The target is homoserine dehydrogenase, from a hydrothermal vent metagenome; the sequence shown may be only one domain of it. Enzymes of this family reduce aspartate semialdehyde to homoserine, on the route to threonine and methionine. The binder is a nanobody, a single antibody domain that reaches its target mainly through three loops, CDR1, CDR2 and CDR3. Everything reported here, structures and binding effects alike, comes from calculation, and nothing has been tested at the bench.

Target, homoserine dehydrogenase: MAMVKTRFKVVVLGLGRVGSTFLLKLSQIENVGIDIVAAVEKDSTALGHSIAESSNIPVYTNPREIVKLGEAIDIIFDLTGSAETRKLLRADLARAGNQHTVLVTEVMAHFIWNLMDEVGGLPDFHHDTGY

Starting nanobody: EVQLVESGGGLVQTGGSLRLSCTASGSISSFILMGWYRQVPGTQYELVAGISSDDNTDYEDSVKGRFTISRDNAKNTLYLQMNSLKPEDTGMYYCAGYNKTTKKISWGQGTQVTVSS

This is the structural model for those sequences.
């Protein structure tokens, strides 16, 4: 039986409204099996900087800087919505010979968020909605 | 643990205004991120407006220019001023805060906003 990887090292690109909520959710659910090793955000006023600082997550301003972390990164969650950023990163990873790191689009990140809500749960608000 | 209670929701006509309040049972100065989440039936919770401990704000695109988030640390209260309301703003609004010390998210019970034509 092949060895099962139980923890993944991830990077979050974008710490705006969506990315900060995603980062926060990931950092609170231990059973997700995720270590957030870096984030990328160029806007110093983005909401998610406070969360990253509180969790001792280094924040880079240029997404190309995370390529230097090499194959230690399992997953990059791209919450920027930028096809240009994805294309640039994919090229840089290929140039570095990195065949391991996976780029995940915003759609997949939202799907994962839905899965985390099912397991780790927000408070039960539905009881009070009249249904 | 700090509890959050929302108030100020209600029924309002299109073009009207509401001010939502979120009052904490303790100090909100330890919250490094606070915000208002909205849920319309059958949808995910979305952050409508957020404010960091450094007073940086961000808004969902559909509410920019119409909604303003603010806080008063002395009153331990977070506000959402909602102007030029539209029927699509109808939903249950929840206050939330992330506490740096406890590393936990506090949620309110929600307040209903209904915007009629």
């Amino acid at each position: 039986m092949a060895m099962v990887k139980t923890r993944f090292k991830v990077v979050v690109l974008g710490l705006g409204r969506v990315g900060s909520t995603f980062l926060l959710k990931l950092s609170q659910i231990e059973n997700v099996g995720i270590d957030i090793v870096a984030a990328v955000e160029k806007d110093s006023t983005a909401l998610g900087h406070s969360i990253a600082e509180s969790s001792n997550i280094p924040v880079y301003t240029n997404p190309r800087e995370i390529v230097k972390l090499g194959e230690a990164i399992d997953i990059i969650f791209d919450l920027t919505g930028s096809a240009e950023t994805r294309k640039l990163l994919r090229a840089d990873l290929a140039r570095a010979g990195n065949q391991h790191t996976v780029l995940v689009t915003e759609v997949m990140a939202h799907f994962i968020w839905n899965l985390m809500d099912e397991v780790g749960g927000l408070p039960d608000f539905h009881h009070d909605t009249g249904y | 643990e700090v509890q959050l209670v929302e108030s100020g929701g209600g029924l309002v006509q299109t073009g009207g205004s509401l001010r939502l309040s979120c009052t904490a049972s303790g100090s909100i100065s330890s919250f490094i991120l606070m915000g208002w989440y909205r849920q319309v039936p059958g949808t995910q919770y979305e952050l409508v407006a957020g404010i960091s401990s450094d007073d940086n704000t961000d808004y969902e695109d559909s509410v920019k220019g119409r909604f303003t988030i603010s806080r008063d640390n002395a009153k331990n209260t977070l506000y959402l001023q909602m102007n030029s309301l539209k029927p699509e703003d109808t939903g249950m609004y929840y206050c939330a805060g992330y506490n740096k010390t406890t590393k936990k998210i506090s949620w309110g019970q929600g307040t209903q906003v209904t915007v009629s034509s």

Residues are numbered sequentially along each chain as shown, not by an antibody scheme.

In the starting model, the nanobody lies against helices and nearby loops of the target. From CDR1, the binder's I32 packs against the target's S50 and I51, and its L33 against the target's L47. From CDR2, N56 packs on the target's T45, while the side chain of D58 hydrogen-bonds to the backbone of the target's R17. From CDR3, Y98 and I105 lean on the target's L24, I105 also touches Q28, and K103 bonds with Q28 and S54. The framework helps too: the binder's Y37 meets the target's T21, its L47 meets R17, and its Y45, Y94 and W107 gather around the target's F125.

Each step below tries one or more mutations on the baseline, meaning the best design so far. Try to guess each result before reading the answer.

### Step 1: I32V/G50Y/S53P/D58T

Q: I32 sits in CDR1; G50, S53 and D58 belong to CDR2. What happens to predicted binding when all four change together, as I32V/G50Y/S53P/D58T?

A: The variant is expected to reduce affinity, so the baseline stays as it is. In the baseline, I32 packs on the target's S50 and I51, and D58 holds the backbone of R17 while packing on L47; G50 and S53 have only marginal contact. The model finds no trustworthy placement for the new version, so its contacts cannot be read. One possible factor is that threonine lacks the negative charge that D58 places near the target's positive R17, but the four mutations cannot be separated.

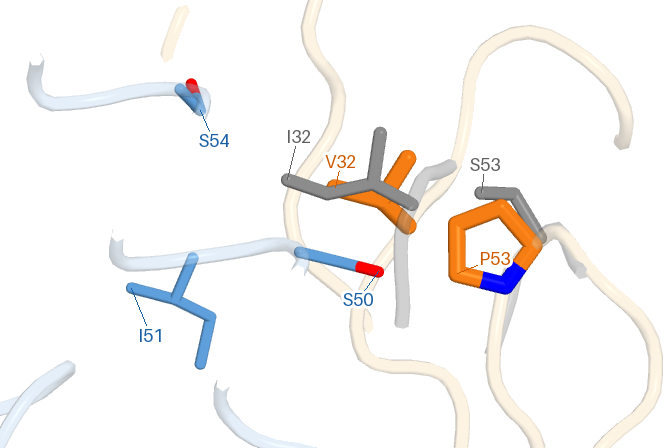
I32V and S53P laid onto the earlier design's pose, near the target's S50, I51 and S54, with the old side chains gray, the new ones orange and the target's residues blue. Dashes in these pictures mark polar contacts in a single prediction; the text follows the consensus of the predictions, so the two can differ.

### Step 2: I51M/S52V/D58Q/K100Y

Q: Three CDR2 residues and one CDR3 residue change here: I51M/S52V/D58Q/K100Y. Does the model prefer the result to the baseline?

A: No, it scores below the baseline, which is kept. Before the change, the binder's I51 and S52 only graze the target's L47, K100 grazes S54, and D58 is the one firm contact of the four, on R17 and L47. Again the variant has no reliable modelled position, so nothing can be said about its new contacts. Glutamine is polar but uncharged, so the lost charge at position 58 may matter here too, though the set does not isolate it.

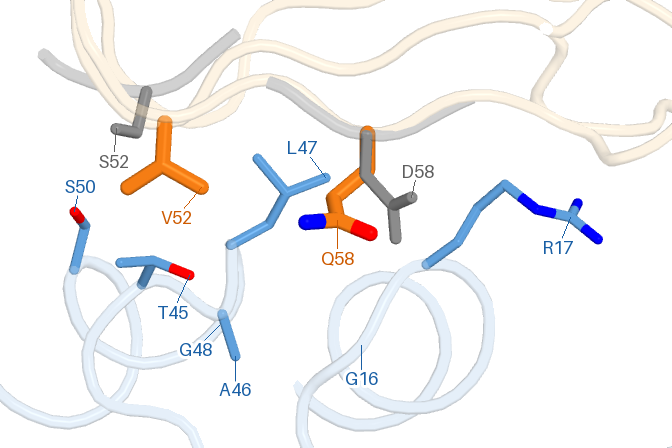
D58Q and S52V laid onto the earlier design's pose, near target residues including R17, L47 and S50.

### Step 3: D54K

Q: D54 is in CDR2 and has no steady partner on the target. How does reversing its charge, with D54K, affect the score?

A: D54K is superior by the score and becomes the new baseline. The lysine forms a salt bridge with the target's E53, where the aspartate had no lasting contact. The likely reason is charge: a positive side chain suits a negative neighbor better than another negative one does. The gain comes even though the binder's Q44 loses its hydrogen bond to the target's N114.

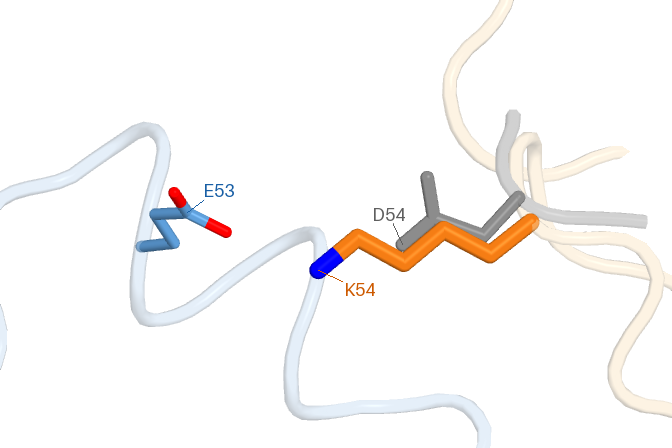
D54K beside the target's E53.

### Step 4: I105A

Q: In CDR3, I105 packs on the target's L24 and Q28. What does the model make of trimming it to a much smaller side chain, I105A?

A: The smaller residue is more likely to bind, by the model, and I105A joins the baseline. A105 still packs on L24 and Q28, and its backbone now hydrogen-bonds to the target's S27. The whole pose shifts: Y98 moves its packing from L24 to S27, and W107 comes to rest on L24. There are costs, since D58 no longer bonds to the backbone of R17 and K103 loses its backbone bond to Q28. The smaller side chain may let the nanobody settle differently against the helix.

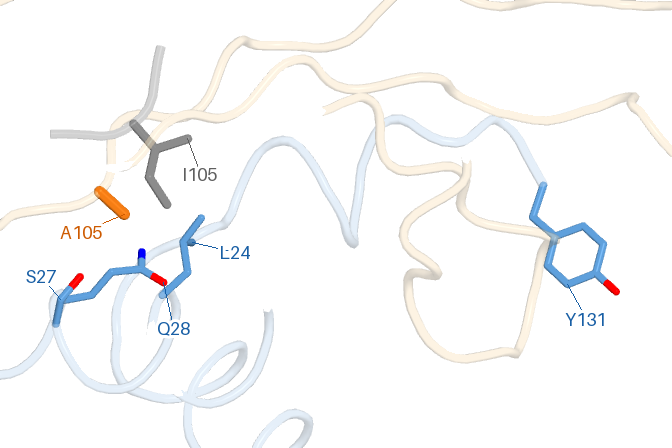
I105A near the target's L24, S27, Q28 and Y131.

### Step 5: D58S

Q: D58 now packs on the target's R17 and L47. On its own, how does the mutation D58S fare?

A: It is expected to reduce affinity, and the baseline keeps its aspartate. S58 still packs on L47 but loses R17, and a new hydrogen bond between W107 and the target's Q28 does not make up for it. As this mutation stands alone, the drop belongs to position 58. Serine is shorter and uncharged, so it probably offers less to a positive arginine.

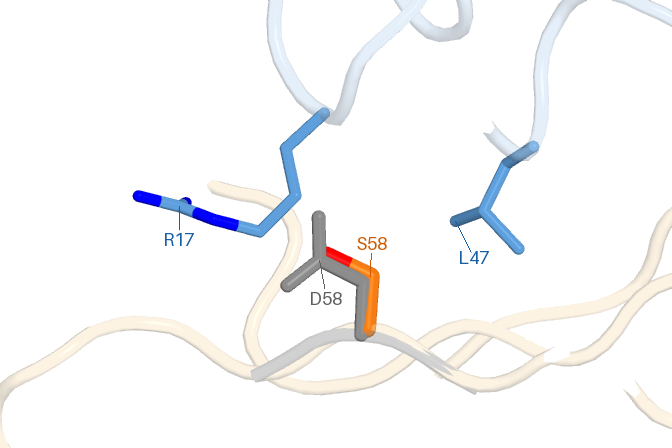
D58S near the target's R17 and L47.

### Step 6: S52T/K104R

Q: S52 in CDR2 grazes the target's L47, and K104 in CDR3 grazes S27 and E30. What is the effect of S52T/K104R?

A: The pair scores above the baseline and is carried forward. T52 now packs on L47. R104 packs on E30, forms a salt bridge with it, and uses its side chain to hydrogen-bond the backbone of Q28. Both old and new residues at 104 are positive, but arginine's broader polar group can make more hydrogen bonds, which may help. The salt bridge between K54 and the target's E53 disappears from this model, and the two mutations cannot be credited separately.

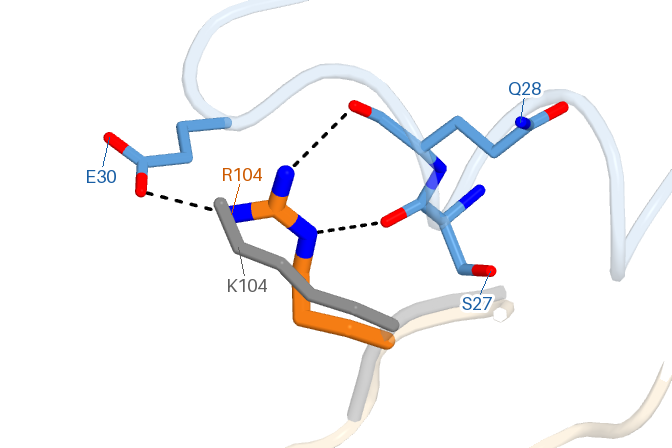
K104R near the target's S27, Q28 and E30.

### Step 7: I51L/T52K/D58W/Y59Q

Q: Four neighbors in CDR2 change at once: I51L/T52K/D58W/Y59Q. How does the new loop compare with the old?

A: It is inferior by the score, and by a large margin, so none of it is kept. In the baseline, T52 packs on the target's L47, D58 packs on R17 and L47, and I51 and Y59 touch only lightly. The changed nanobody cannot be placed with any confidence. Replacing small, acidic D58 with bulky, uncharged tryptophan is a plausible source of trouble, but the blame is shared among four mutations.

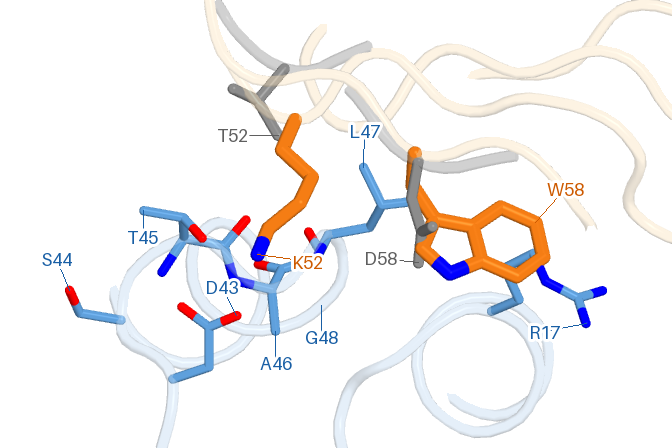
D58W and T52K laid onto the earlier design's pose, near target residues including R17, T45 and L47.

### Step 8: S53D

Q: S53 in CDR2 has no steady contact with the target. Does S53D, which adds a negative charge there, change the prediction?

A: Hardly at all: the variant scores level with the baseline, which stays unchanged. D53 makes only glancing contact with the target's S50. A side chain so lightly engaged probably has little influence either way.

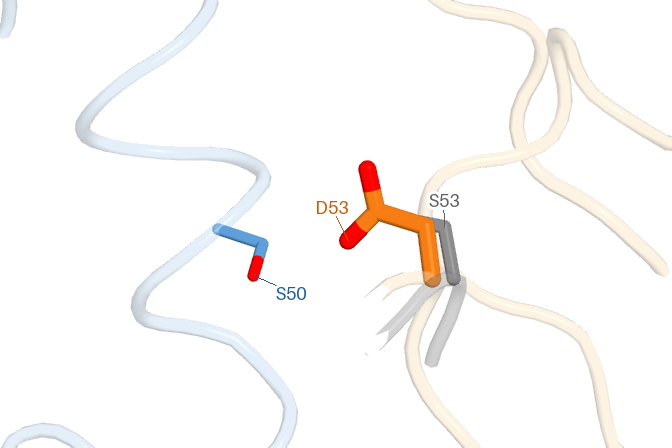
S53D near the target's S50.

### Step 9: I32V/M34L/S53D/Y98F

Q: This step alters CDR1 twice, CDR2 once and CDR3 once, with I32V/M34L/S53D/Y98F. Where does the combination land?

A: It is expected to enhance affinity, and all four mutations enter the baseline. V32 still packs on the target's S50, adds S54 in place of I51, and bonds to S50 through its backbone. F98 keeps the packing on S27 and I51 but gives up the tyrosine's hydrogen bond to S55. L34, like M34 before it, has no steady contact, and D53 only brushes S50. Elsewhere, K54 regains its salt bridge with the target's E53, T52 adds packing on S50 and Y37 adds L24, while the binder's L47 loses its backbone bond to R17. Perhaps the greasy ring at 98 counts for more than its hydroxyl, but the set does not prove it.

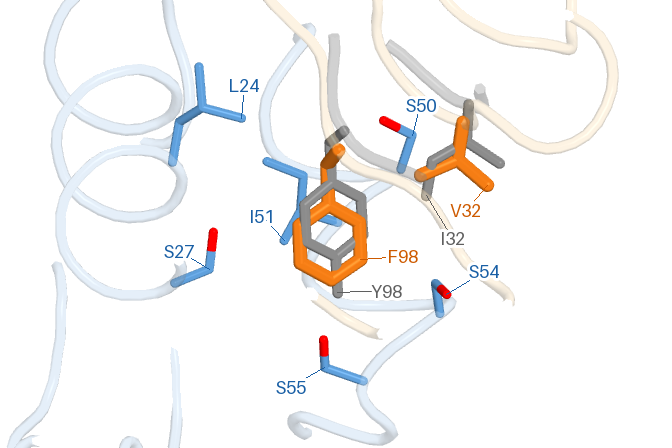
Y98F and I32V near target residues including S27, S50, I51 and S55.

### Step 10: Y59S/F98L

Q: Y59 in CDR2 bonds to the target's R17 through its backbone, and F98 in CDR3 packs on S27 and I51. What follows from Y59S/F98L?

A: The pair is less likely to bind, by the model, and is dropped. S59 keeps the backbone bond to R17, as a backbone contact can survive a side-chain change. L98 holds on to I51 but loses S27. V32 also loses its backbone bond to S50, and the binder's K64 comes close to R17, which has the same charge. Leucine lacks the flat aromatic ring of phenylalanine, which may weaken the CDR3 contact, though Y59S could contribute as well.

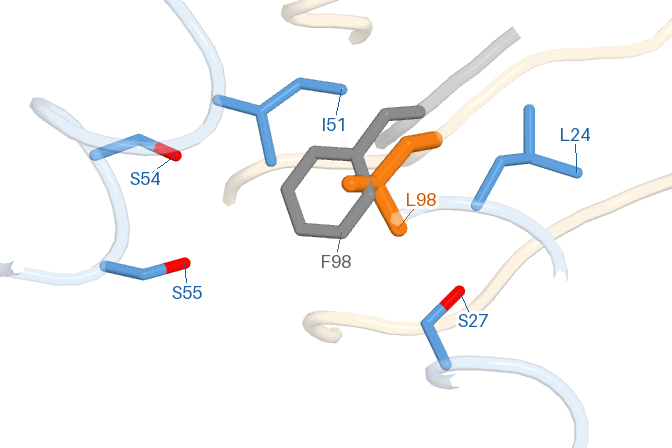
F98L near target residues including L24, S27 and I51.

### Step 11: N56V

Q: N56 in CDR2 packs on the target's T45. Is a greasy side chain, through N56V, better or worse there?

A: Neither: its score matches the baseline's, and N56 stays. V56 packs on T45 just as the asparagine does, although V32 loses its backbone bond to S50 in this model. The contact seems to depend little on whether the side chain is polar.

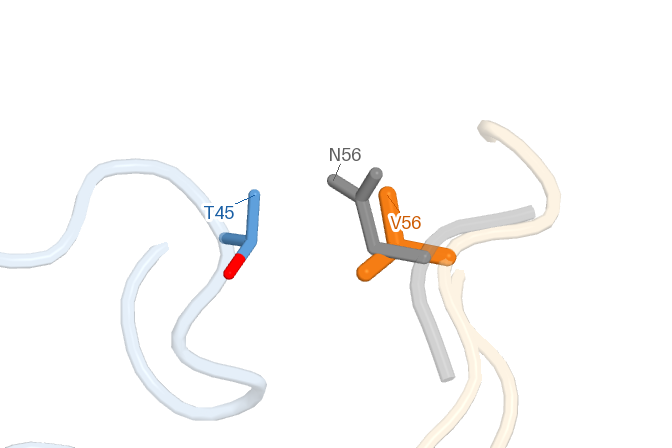
N56V near the target's T45.

### Step 12: I51R/D58H

Q: Two CDR2 positions change together in I51R/D58H. What does this do to the baseline's standing?

A: The baseline holds, because the variant scores below it. R51 grazes the target's L47 just as the binder's I51 does. H58 packs on L47 but no longer on R17, W107 loses its packing on L24, and V32 its backbone bond to S50. The loss of a negative charge facing R17 is a likely factor, in line with D58S alone, but I51R may add to the harm.

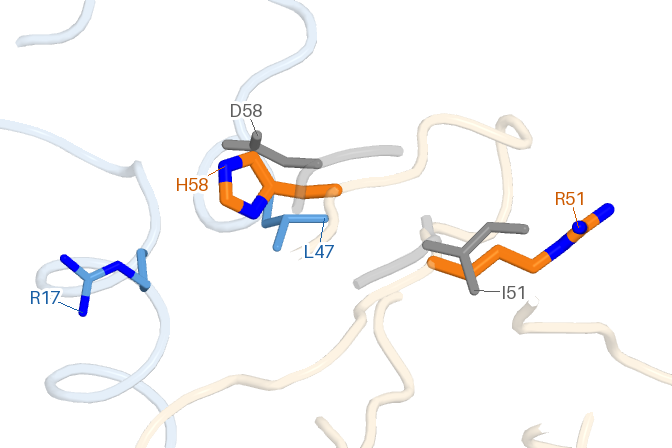
D58H and I51R near the target's R17 and L47.

### Step 13: F98I/A105S

Q: Both of these CDR3 residues pack against the target's helices. How does the model judge F98I/A105S?

A: Very poorly: the pair is expected to reduce affinity by a large amount, and the baseline is unchanged. I98 packs on L24 and I51 but leaves S27. S105 packs on L24 and S27, and its side chain bonds to the backbone of L24, yet the old backbone bond to S27 and the packing on Q28 are gone. Losing the aromatic ring at 98 may hurt, but new contacts appear as well, so the contacts do not fully explain so steep a fall.

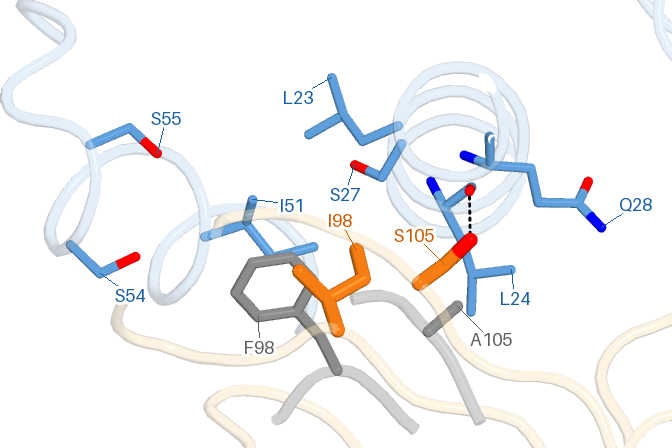
F98I and A105S near target residues including L24, S27, Q28 and I51.

### Step 14: V32A

Q: V32 in CDR1 packs on the target's S50 and S54 and bonds to S50 through its backbone. What does V32A cost or gain?

A: Almost nothing, as it is about equal to the baseline by the score, and V32 remains. A32 packs on S50 only and loses the backbone bond. K103 also loses its bond to the backbone of S54, while D58 gains a salt bridge with R17. These losses and gains may offset each other.

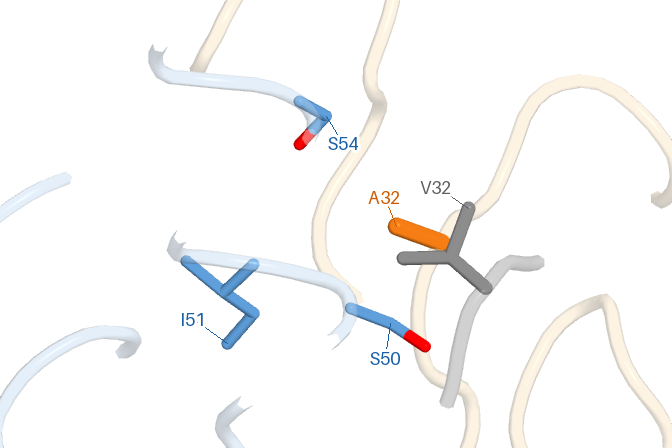
V32A near the target's S50, I51 and S54.

### Step 15: V32P

Q: Proline is the most rigid of the residues. At the same CDR1 position, where does V32P leave the score?

A: Essentially where it was, so the baseline stands. P32 still packs on S50 and keeps the backbone bond to it, losing only S54. D58 again pairs with R17, and the side chain of Q44 bonds to the backbone of the target's H110. With the main contact to S50 intact, a small change in score is unsurprising.

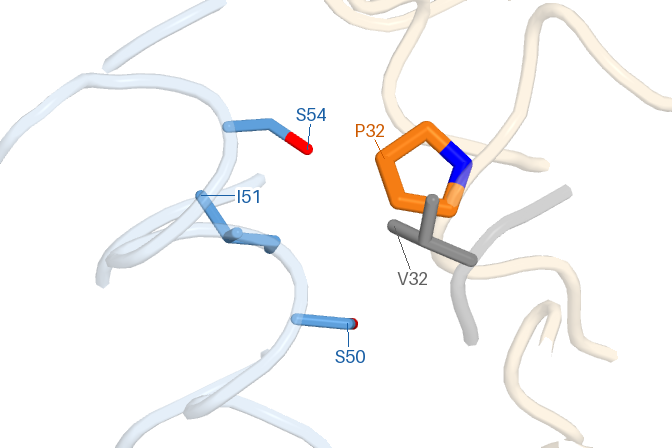
V32P near the target's S50, I51 and S54.

### Step 16: K103H

Q: In CDR3, the side chain of K103 hydrogen-bonds to the backbone of the target's S54. What is the result of K103H?

A: No real difference: the model rates the two about equally, and K103 stays. H103 only skims S27, S54 and S55, so the bond is lost, while V32 gains packing on I51 and W107 on L122. That single bond probably carries little of the predicted affinity.

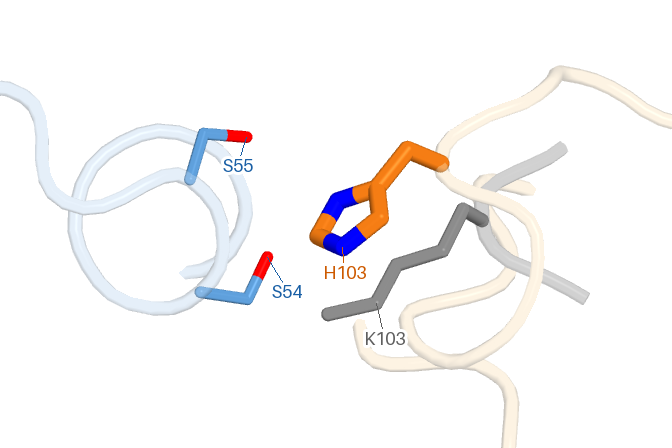
K103H near the target's S54 and S55.

### The final design

The best design overall is the baseline set at step 9. It differs from the start by I32V/M34L/S52T/S53D/D54K/Y98F/K104R/I105A, scores far above it, and has a confidently predicted interface.

Final nanobody: EVQLVESGGGLVQTGGSLRLSCTASGSISSFVLLGWYRQVPGTQYELVAGITDKDNTDYEDSVKGRFTISRDNAKNTLYLQMNSLKPEDTGMYYCAGFNKTTKRASWGQGTQVTVSS

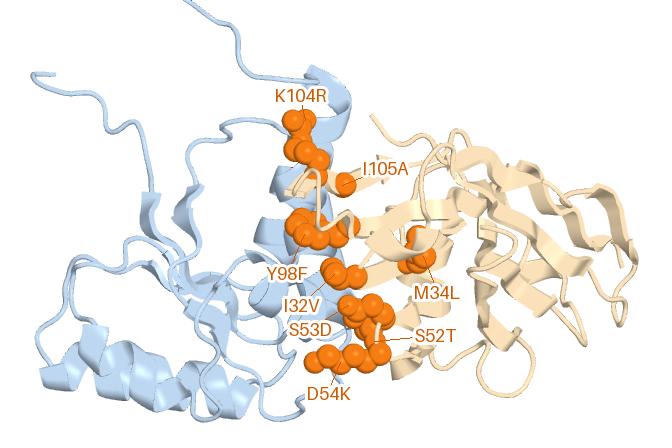
The whole final complex, with the target in pale blue, the binder in pale orange, and the side chains that differ from the start as orange spheres.

### What this target wants from a binder

The predictions favor matching charge to charge. Near the target's E53, a positive side chain at 54 is superior to the original aspartate, a result that D54K shows on its own. Near E30, arginine at 104 looks useful, though it arrives together with S52T. Near R17, position 58 favors aspartate: serine alone is inferior, and threonine, glutamine, tryptophan and histidine all appear in sets that score worse.

In CDR3, the predictions favor a small, nonpolar residue at 105, where alanine alone beats isoleucine against L24 and Q28; serine there appears only in a pair that fails badly. Position 98 seems to want an aromatic ring against S27 and I51. Phenylalanine belongs to a winning set, while leucine and isoleucine belong to losing ones, so this lesson is likely rather than isolated.

In CDR2, threonine at 52 packs well on the target's L47 and S50, but its credit is shared with K104R. Other positions are forgiving: 32 accepts valine, alanine or proline, 56 accepts asparagine or valine, 53 accepts serine or aspartate, and 103 accepts lysine or histidine, all with little change in score.

What the predictions advise against is removing the negative charge at 58, giving up the ring at 98, and rewriting several CDR2 residues at once, since each such set that includes position 58 scores worse.